A phenylalanine in a loop, large and aromatic, is the most distinctive residue of this site, which otherwise consists mainly of two helical stretches, one rich in acidic side chains. The target is a HIT domain-containing protein from Pseudomonadota, possibly just one domain of it.

Target: MTEFRLDPRLENDSVPLVDFGLCSVRLMKDGNYPWLVMIPRKNDVTEIIDLAPIEQIVLMEEIGQVSKVLKSITACQKLNVAALGNMVPQLHVHVIARFESDAAWPGPVWGAVPARAYEAQSLEDLVEGLQIALLG

The starting design is an 80-residue minibinder: SEEAIRAEAERIIEIFARIARWIAGVSPDDDDDDDDVIEIEGESTLDIKNPDFTVTQTLRRKEKKDGSEGISDKPKVKYK

A model of the two together, with the target as the first chain:
Amino acid sequence: MTEFRLDPRLENDSVPLVDFGLCSVRLMKDGNYPWLVMIPRKNDVTEIIDLAPIEQIVLMEEIGQVSKVLKSITACQKLNVAALGNMVPQLHVHVIARFESDAAWPGPVWGAVPARAYEAQSLEDLVEGLQIALLG
Amino acid sequence: SEEAIRAEAERIIEIFARIARWIAGVSPDDDDDDDDVIEIEGESTLDIKNPDFTVTQTLRRKEKKDGSEGISDKPKVKYK
């Protein structure tokens, strides 16, 4: 079996949190938003329909699990869930906590403001808190 | 030990308290006018369970009279 390879752009733009059965869950480095990304660990998958039908069901279940945790930890007003592959074709699903006060509201986060690095302590706390919540 | 169990629960509470502060930093709360809250805009509850305890974190988003946004957290712990 070929080892799964994460697109370098996804790896460079995010930090690891946890692996579920299908997806790796990662935190995007842009600290303007609580922004998770989920990547099914299947090579050569660019569209949801490239997954087997049962894998598509598992994907949606894992999105639901991540969504519940992110909404609970942030008390966000909305979640945005999106799969956008024009720049990075490897299938990945964004789960983003949104606030009316955030930098992009009411628009999508892409292109709204320059990315802002997390302060180191805030990143450490969020990574650990998300890991605790996602595994529990 | 009982001391180790309590220390771990308190560590988890502190992590989530710092996360709540980071979330609040999206709209800084200038201070001391918490009695100026006019509306609770949202509430979420997260349970962190293990064999030794459950930590329940409640996070509330608030609208204040000056139009600013406040966020508060209220942790509870239940030892087994």

All structures and binding effects here come from computed models, with nothing measured. Swaps are always in the binder, and the residues they touch are the target's. Each variant is made from and compared with the parent sequence, meaning the best design so far.

The first variant is F16L+S44R. Binder F16 rests on target I73 and G129, while S44 touches A75 and hydrogen-bonds to the backbone of S72. The pair is expected to hurt. L16 reaches only I73, and R44 loses the hydrogen bond while bringing positive charge near target K71. Either could be responsible.

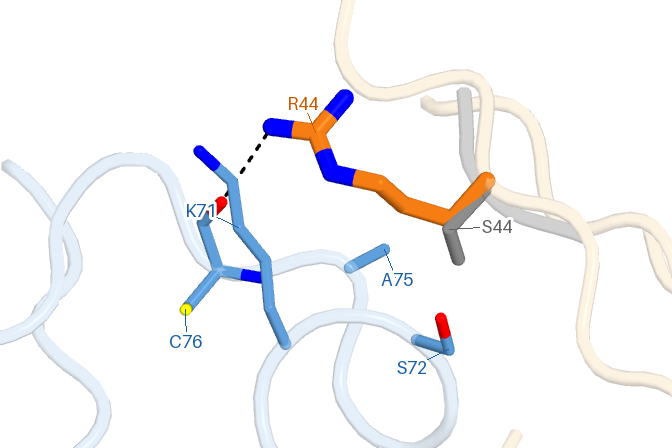
S44R beside target K71, S72, A75 and C76, with the old side chain gray, the new one orange and target residues blue. Each close-up shows one of several predicted models, with close polar atoms joined by dashes; a bond that most other predictions lack is treated as absent in the text.

In V26R+L46R+L59Y, V26 starts with no stable contact, L46 lies against target S72 and A133, and L59 against T74 and A75. This is expected to hurt badly. None of the new residues settles on the target, and binder S44 lets go too. Larger, more polar side chains may fit poorly along these strands.

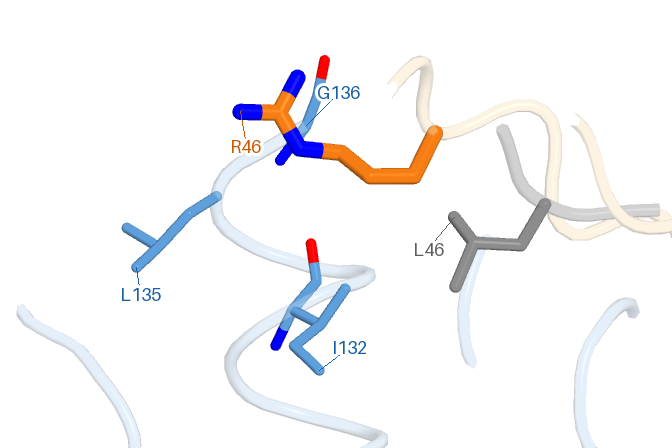
L46R near target I132, L135 and G136, with the old binder laid onto the new pose.

Next comes I15L+E69V. I15 leans on target E128, and E69 hydrogen-bonds to S101. The variant is expected to help and becomes the parent sequence. V69 gives up its bond, but L15 spans D125 and E128, binder F16 gains I132, and W22 hydrogen-bonds to S122 while leaving P34 and L126. The helix may sit better, though neither swap is tested alone.

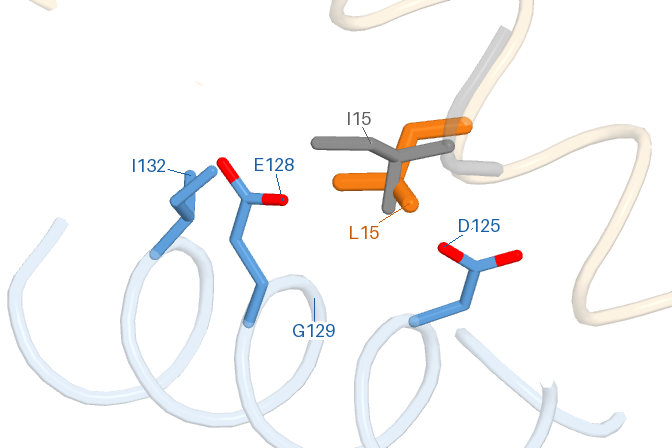
I15L with target D125, E128, G129 and I132.

I48L+R61K changes I48, which covers target I132 and A133, and R61, which lies on F99, the loop phenylalanine, and hydrogen-bonds to S101. Conservative as they look, the swaps are expected to hurt a great deal. L48 keeps only A133, and K61 merely grazes Q77 and F99. Side-chain shape probably matters beyond hydrophobicity or charge.

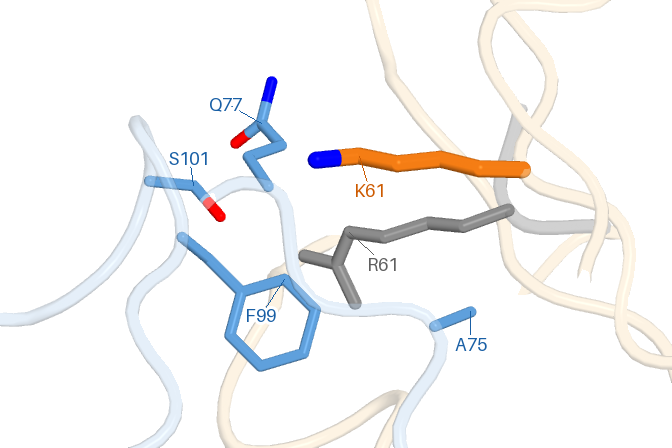
R61K with target A75, Q77, F99 and S101.

With E41P+L59V+R61L, the old residues are E41 on target Q77, L59 brushing S72, I73 and A75, and R61 on F99 and S101. The variant is expected to hurt heavily. V59 touches A75 and L61 touches A75 and F99, but P41 loses Q77 and the S101 bond goes. Proline, lacking a backbone NH, may also disturb the strand.

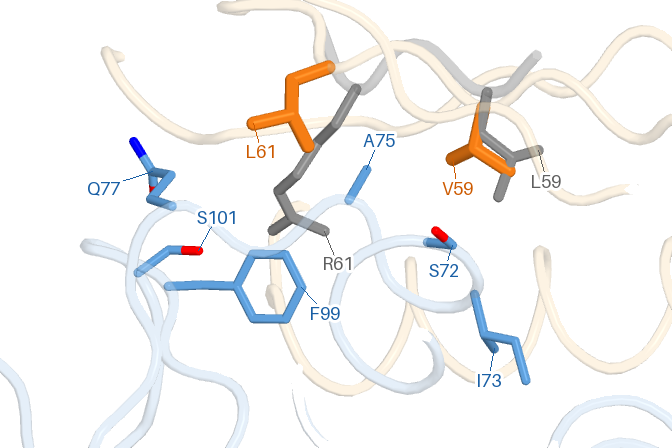
R61L and L59V with target S72, I73, A75, Q77, F99 and S101.

R11M+I19L+I48L replaces R11, salt-bridged to target E128, I19, seated on D125 and L126, and I48, on I132 and A133. These swaps are expected to hurt severely. No reliable binding arrangement emerges, so contacts cannot identify a cause, although methionine cannot form the salt bridge.

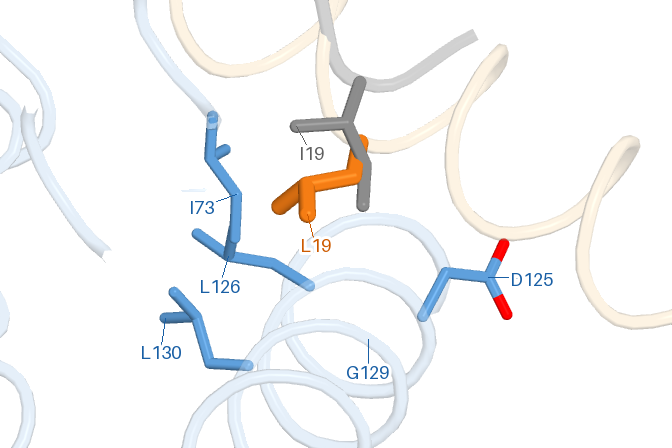
I19L with target I73, D125, L126, G129 and L130.

Then there is E41P+S44N+I48L, where E41 touches target Q77, S44 bonds to the S72 backbone, and I48 meets I132 and A133. It is expected to hurt. P41 comes away, N44 touches K71 and S72 without the hydrogen bond, and L48 again misses I132. Serine's short hydroxyl may be what fits beside that backbone.

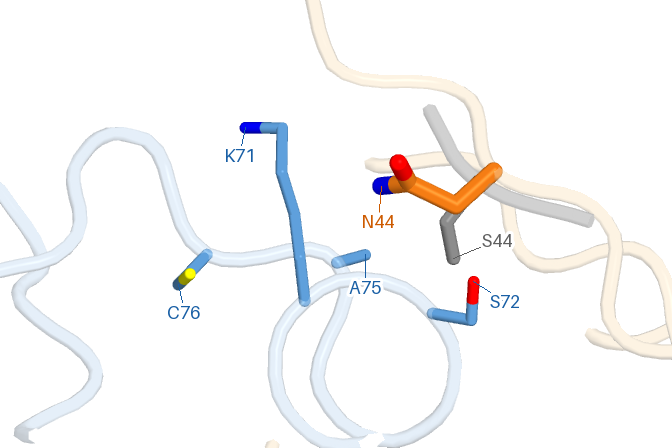
S44N with target K71, S72, A75 and C76.

R18K+E41L+L46T+R61M alters the R18 salt bridge to target D125, along with E41 on Q77, L46 on S72 and I73, and R61 on F99 and S101. The set is expected to hurt considerably. K18 preserves the bridge, but L41 leaves Q77, T46 retains only S72 and M61 only F99. Thinner packing along the strands is a plausible cause.

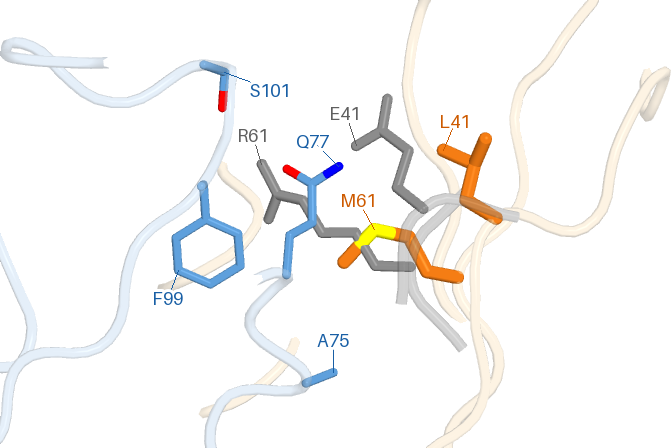
R61M and E41L with target A75, Q77, F99 and S101.

In W22M+G42S+T45V, W22 sits on target Y118 and hydrogen-bonds to S122, G42 hardly reaches A75, and the backbone of T45 bonds to S72. This combination is expected to help, and it is the new parent sequence. M22 loses the hydrogen bond but contacts L126 as well as Y118 and S122. S42 bonds to the A75 backbone, and V45 keeps the S72 bond. Flexible methionine, the added bond and valine's preference for strands could each contribute.

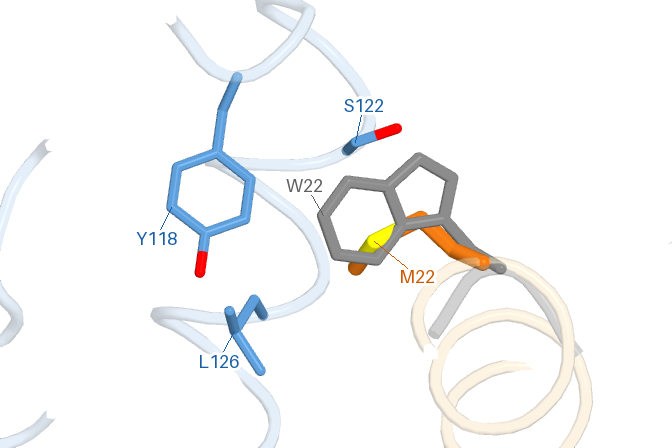
W22M with target Y118, S122 and L126.

A20E+L46V takes A20, which skims target I73, and L46, which rests on S72 and I73. It is expected to hurt substantially. E20 finds no lasting partner, V46 loses I73, and binder F16, I23 and I48 all shed contacts. Valine may be too short, or glutamate unwelcome beside a hydrophobic patch.

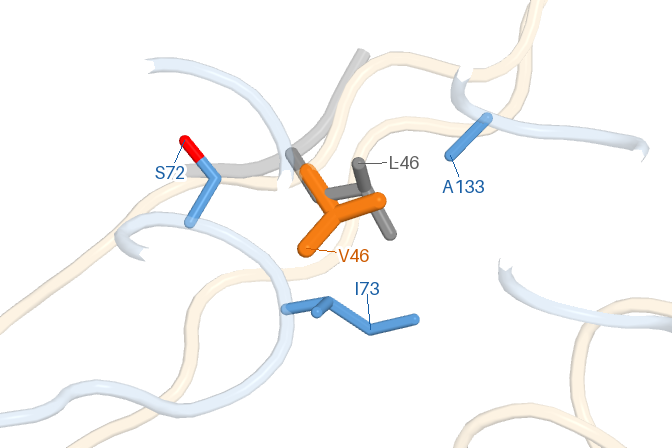
L46V with target S72, I73 and A133.

For E41L+L59Q+R60T, E41 now only grazes target Q77, L59 touches A75, and R60 has no regular partner. Little change is expected, so the parent sequence stays. Q59 keeps A75 and hydrogen-bonds to the I73 backbone, while binder R61 loses its S101 bond, perhaps an even trade.

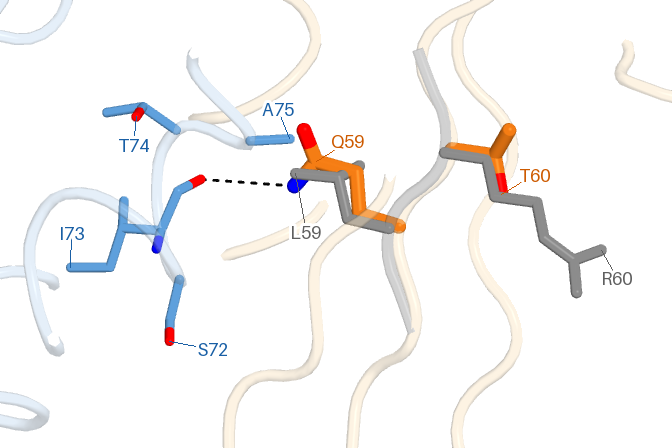
L59Q and R60T with target S72, I73, T74 and A75.

E41L+L59Q makes the same swaps near target Q77 and A75 but leaves R60 alone. Predicted binding is again about level. Q59 forms the same bond and R61 keeps its own, which suggests that the extra hydrogen bond buys little.

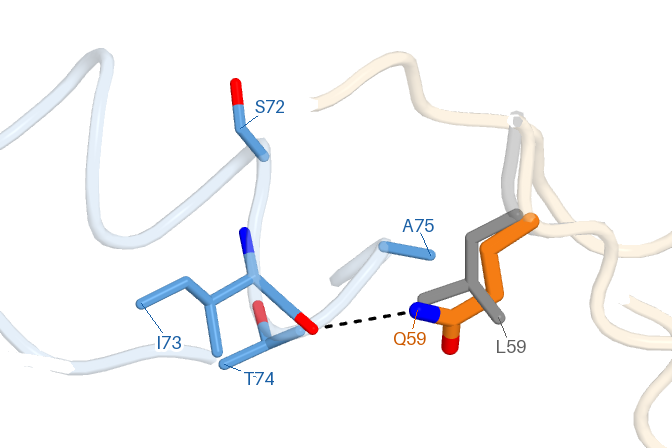
L59Q with target S72, I73, T74 and A75.

F16L+L59Q+R60T involves F16, spread over target I73, G129 and I132, plus L59 on A75 and the unengaged R60. This one is expected to hurt. L16 holds only I73, and Q59 makes just glancing contact. Since the other two swaps were tolerated alongside E41L, the missing aromatic ring is the likeliest reason.

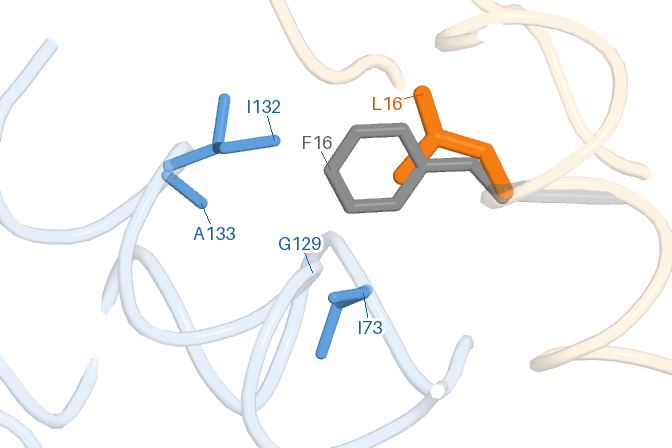
F16L with target I73, G129, I132 and A133.

L15Y+F16Y+R61F replaces L15 on target D125 and E128, F16 on I73, G129 and I132, and R61 on F99 and S101. It is expected to hurt sharply, and the model finds no convincing placement. A tyrosine hydroxyl could crowd the snug spot against G129, but that is conjecture.

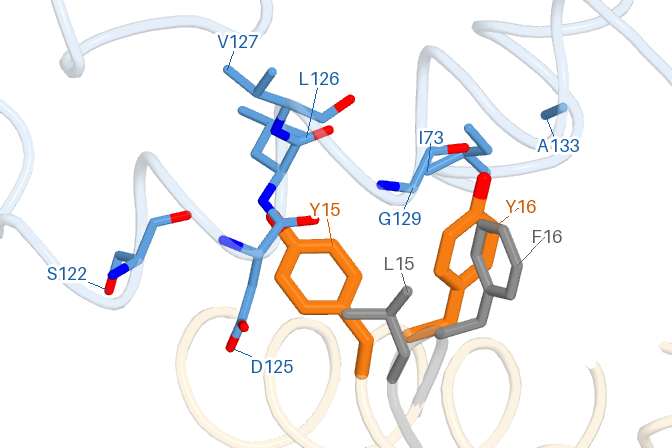
F16Y and L15Y, laid onto the earlier design's pose, with target I73, S122, D125, L126, V127, G129 and A133.

R61K+K80R pairs R61, on target F99 and S101, with K80, which makes no stable contact. The exchange is expected to hurt. R80 stays free, and K61 keeps F99 without the S101 bond. That bond was lost harmlessly before, so arginine's reach and flat guanidinium group may matter more.

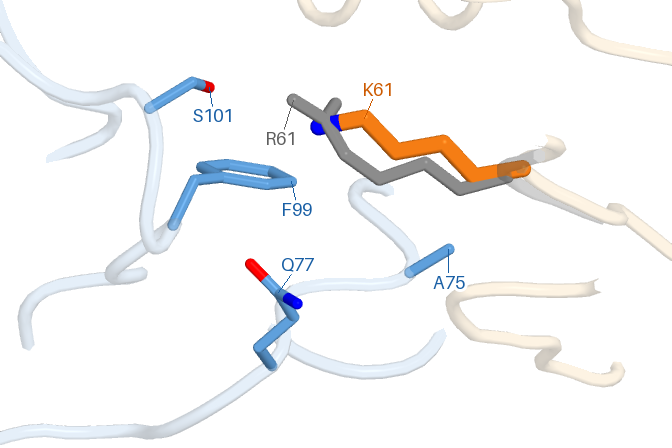
R61K with target A75, Q77, F99 and S101.

In E41L+R60T+E63K+D73L, E41 brushes target Q77, and binder R60, E63 and D73 have no steady partners. Together they are expected to help, giving a new parent sequence. The new side chains engage no more than the old, while binder R61 gains A75 and drops S101. The contacts do not really explain the gain, though the binder does become less negative opposite an acidic target.

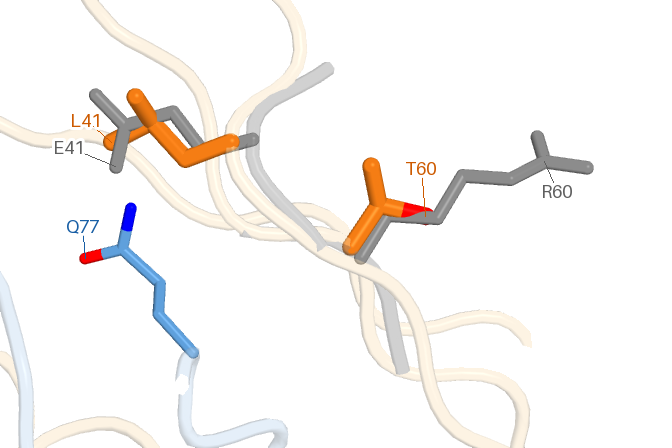
E41L and R60T with target Q77.

S1G+K78E changes two binder residues with no persistent target contact. It is expected to make essentially no difference. The replacements also stay unengaged, and the parent sequence is kept.

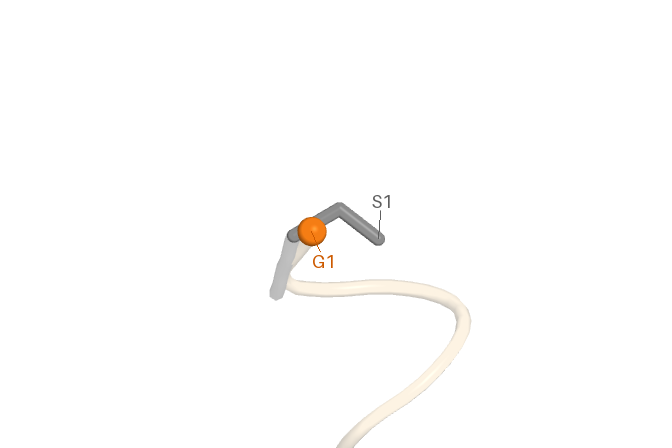
S1G, with no target residue close enough to be drawn.

The best design carries I15L+E69V, W22M+G42S+T45V and E41L+R60T+E63K+D73L. It is predicted to bind far better than the start, with a confidently modelled interface.

Final design: SEEAIRAEAERIIELFARIARMIAGVSPDDDDDDDDVIEILSESVLDIKNPDFTVTQTLTRKKKKDGSVGISLKPKVKYK

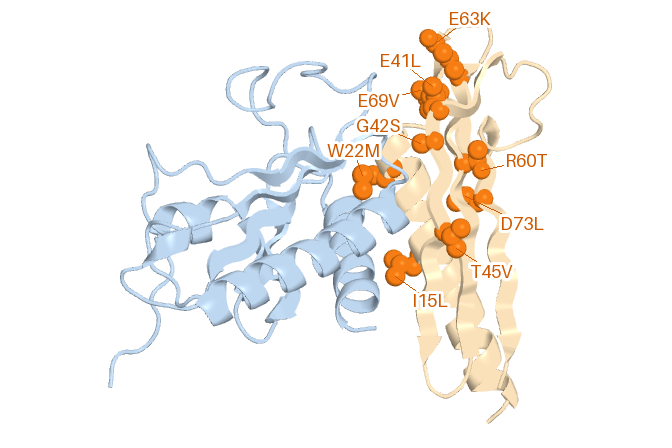
The final complex, target pale blue and binder pale orange, with side chains that differ from the start as orange spheres.

For this target, the predictions favor a binder helix with phenylalanine at 16, covering target I73, G129 and I132, among the hydrophobic L15, I19, M22 and I23. Binder R11 and R18 supply positive partners for target E128 and D125. On the first strand, they favor small serines at 42 and 44 to reach the target backbone at A75 and S72, the backbone bond from V45, leucine at 46 and isoleucine at 48. On the second, they favor arginine at 61 against target F99, while 59 tolerates leucine or glutamine.

The predictions argue against shrinking binder F16 or L46, replacing R61 even with lysine, enlarging S44 near target K71, putting leucine at 48, or placing proline in the first strand. Every swap was tried in company with others, so the patterns that recur across variants deserve the most weight.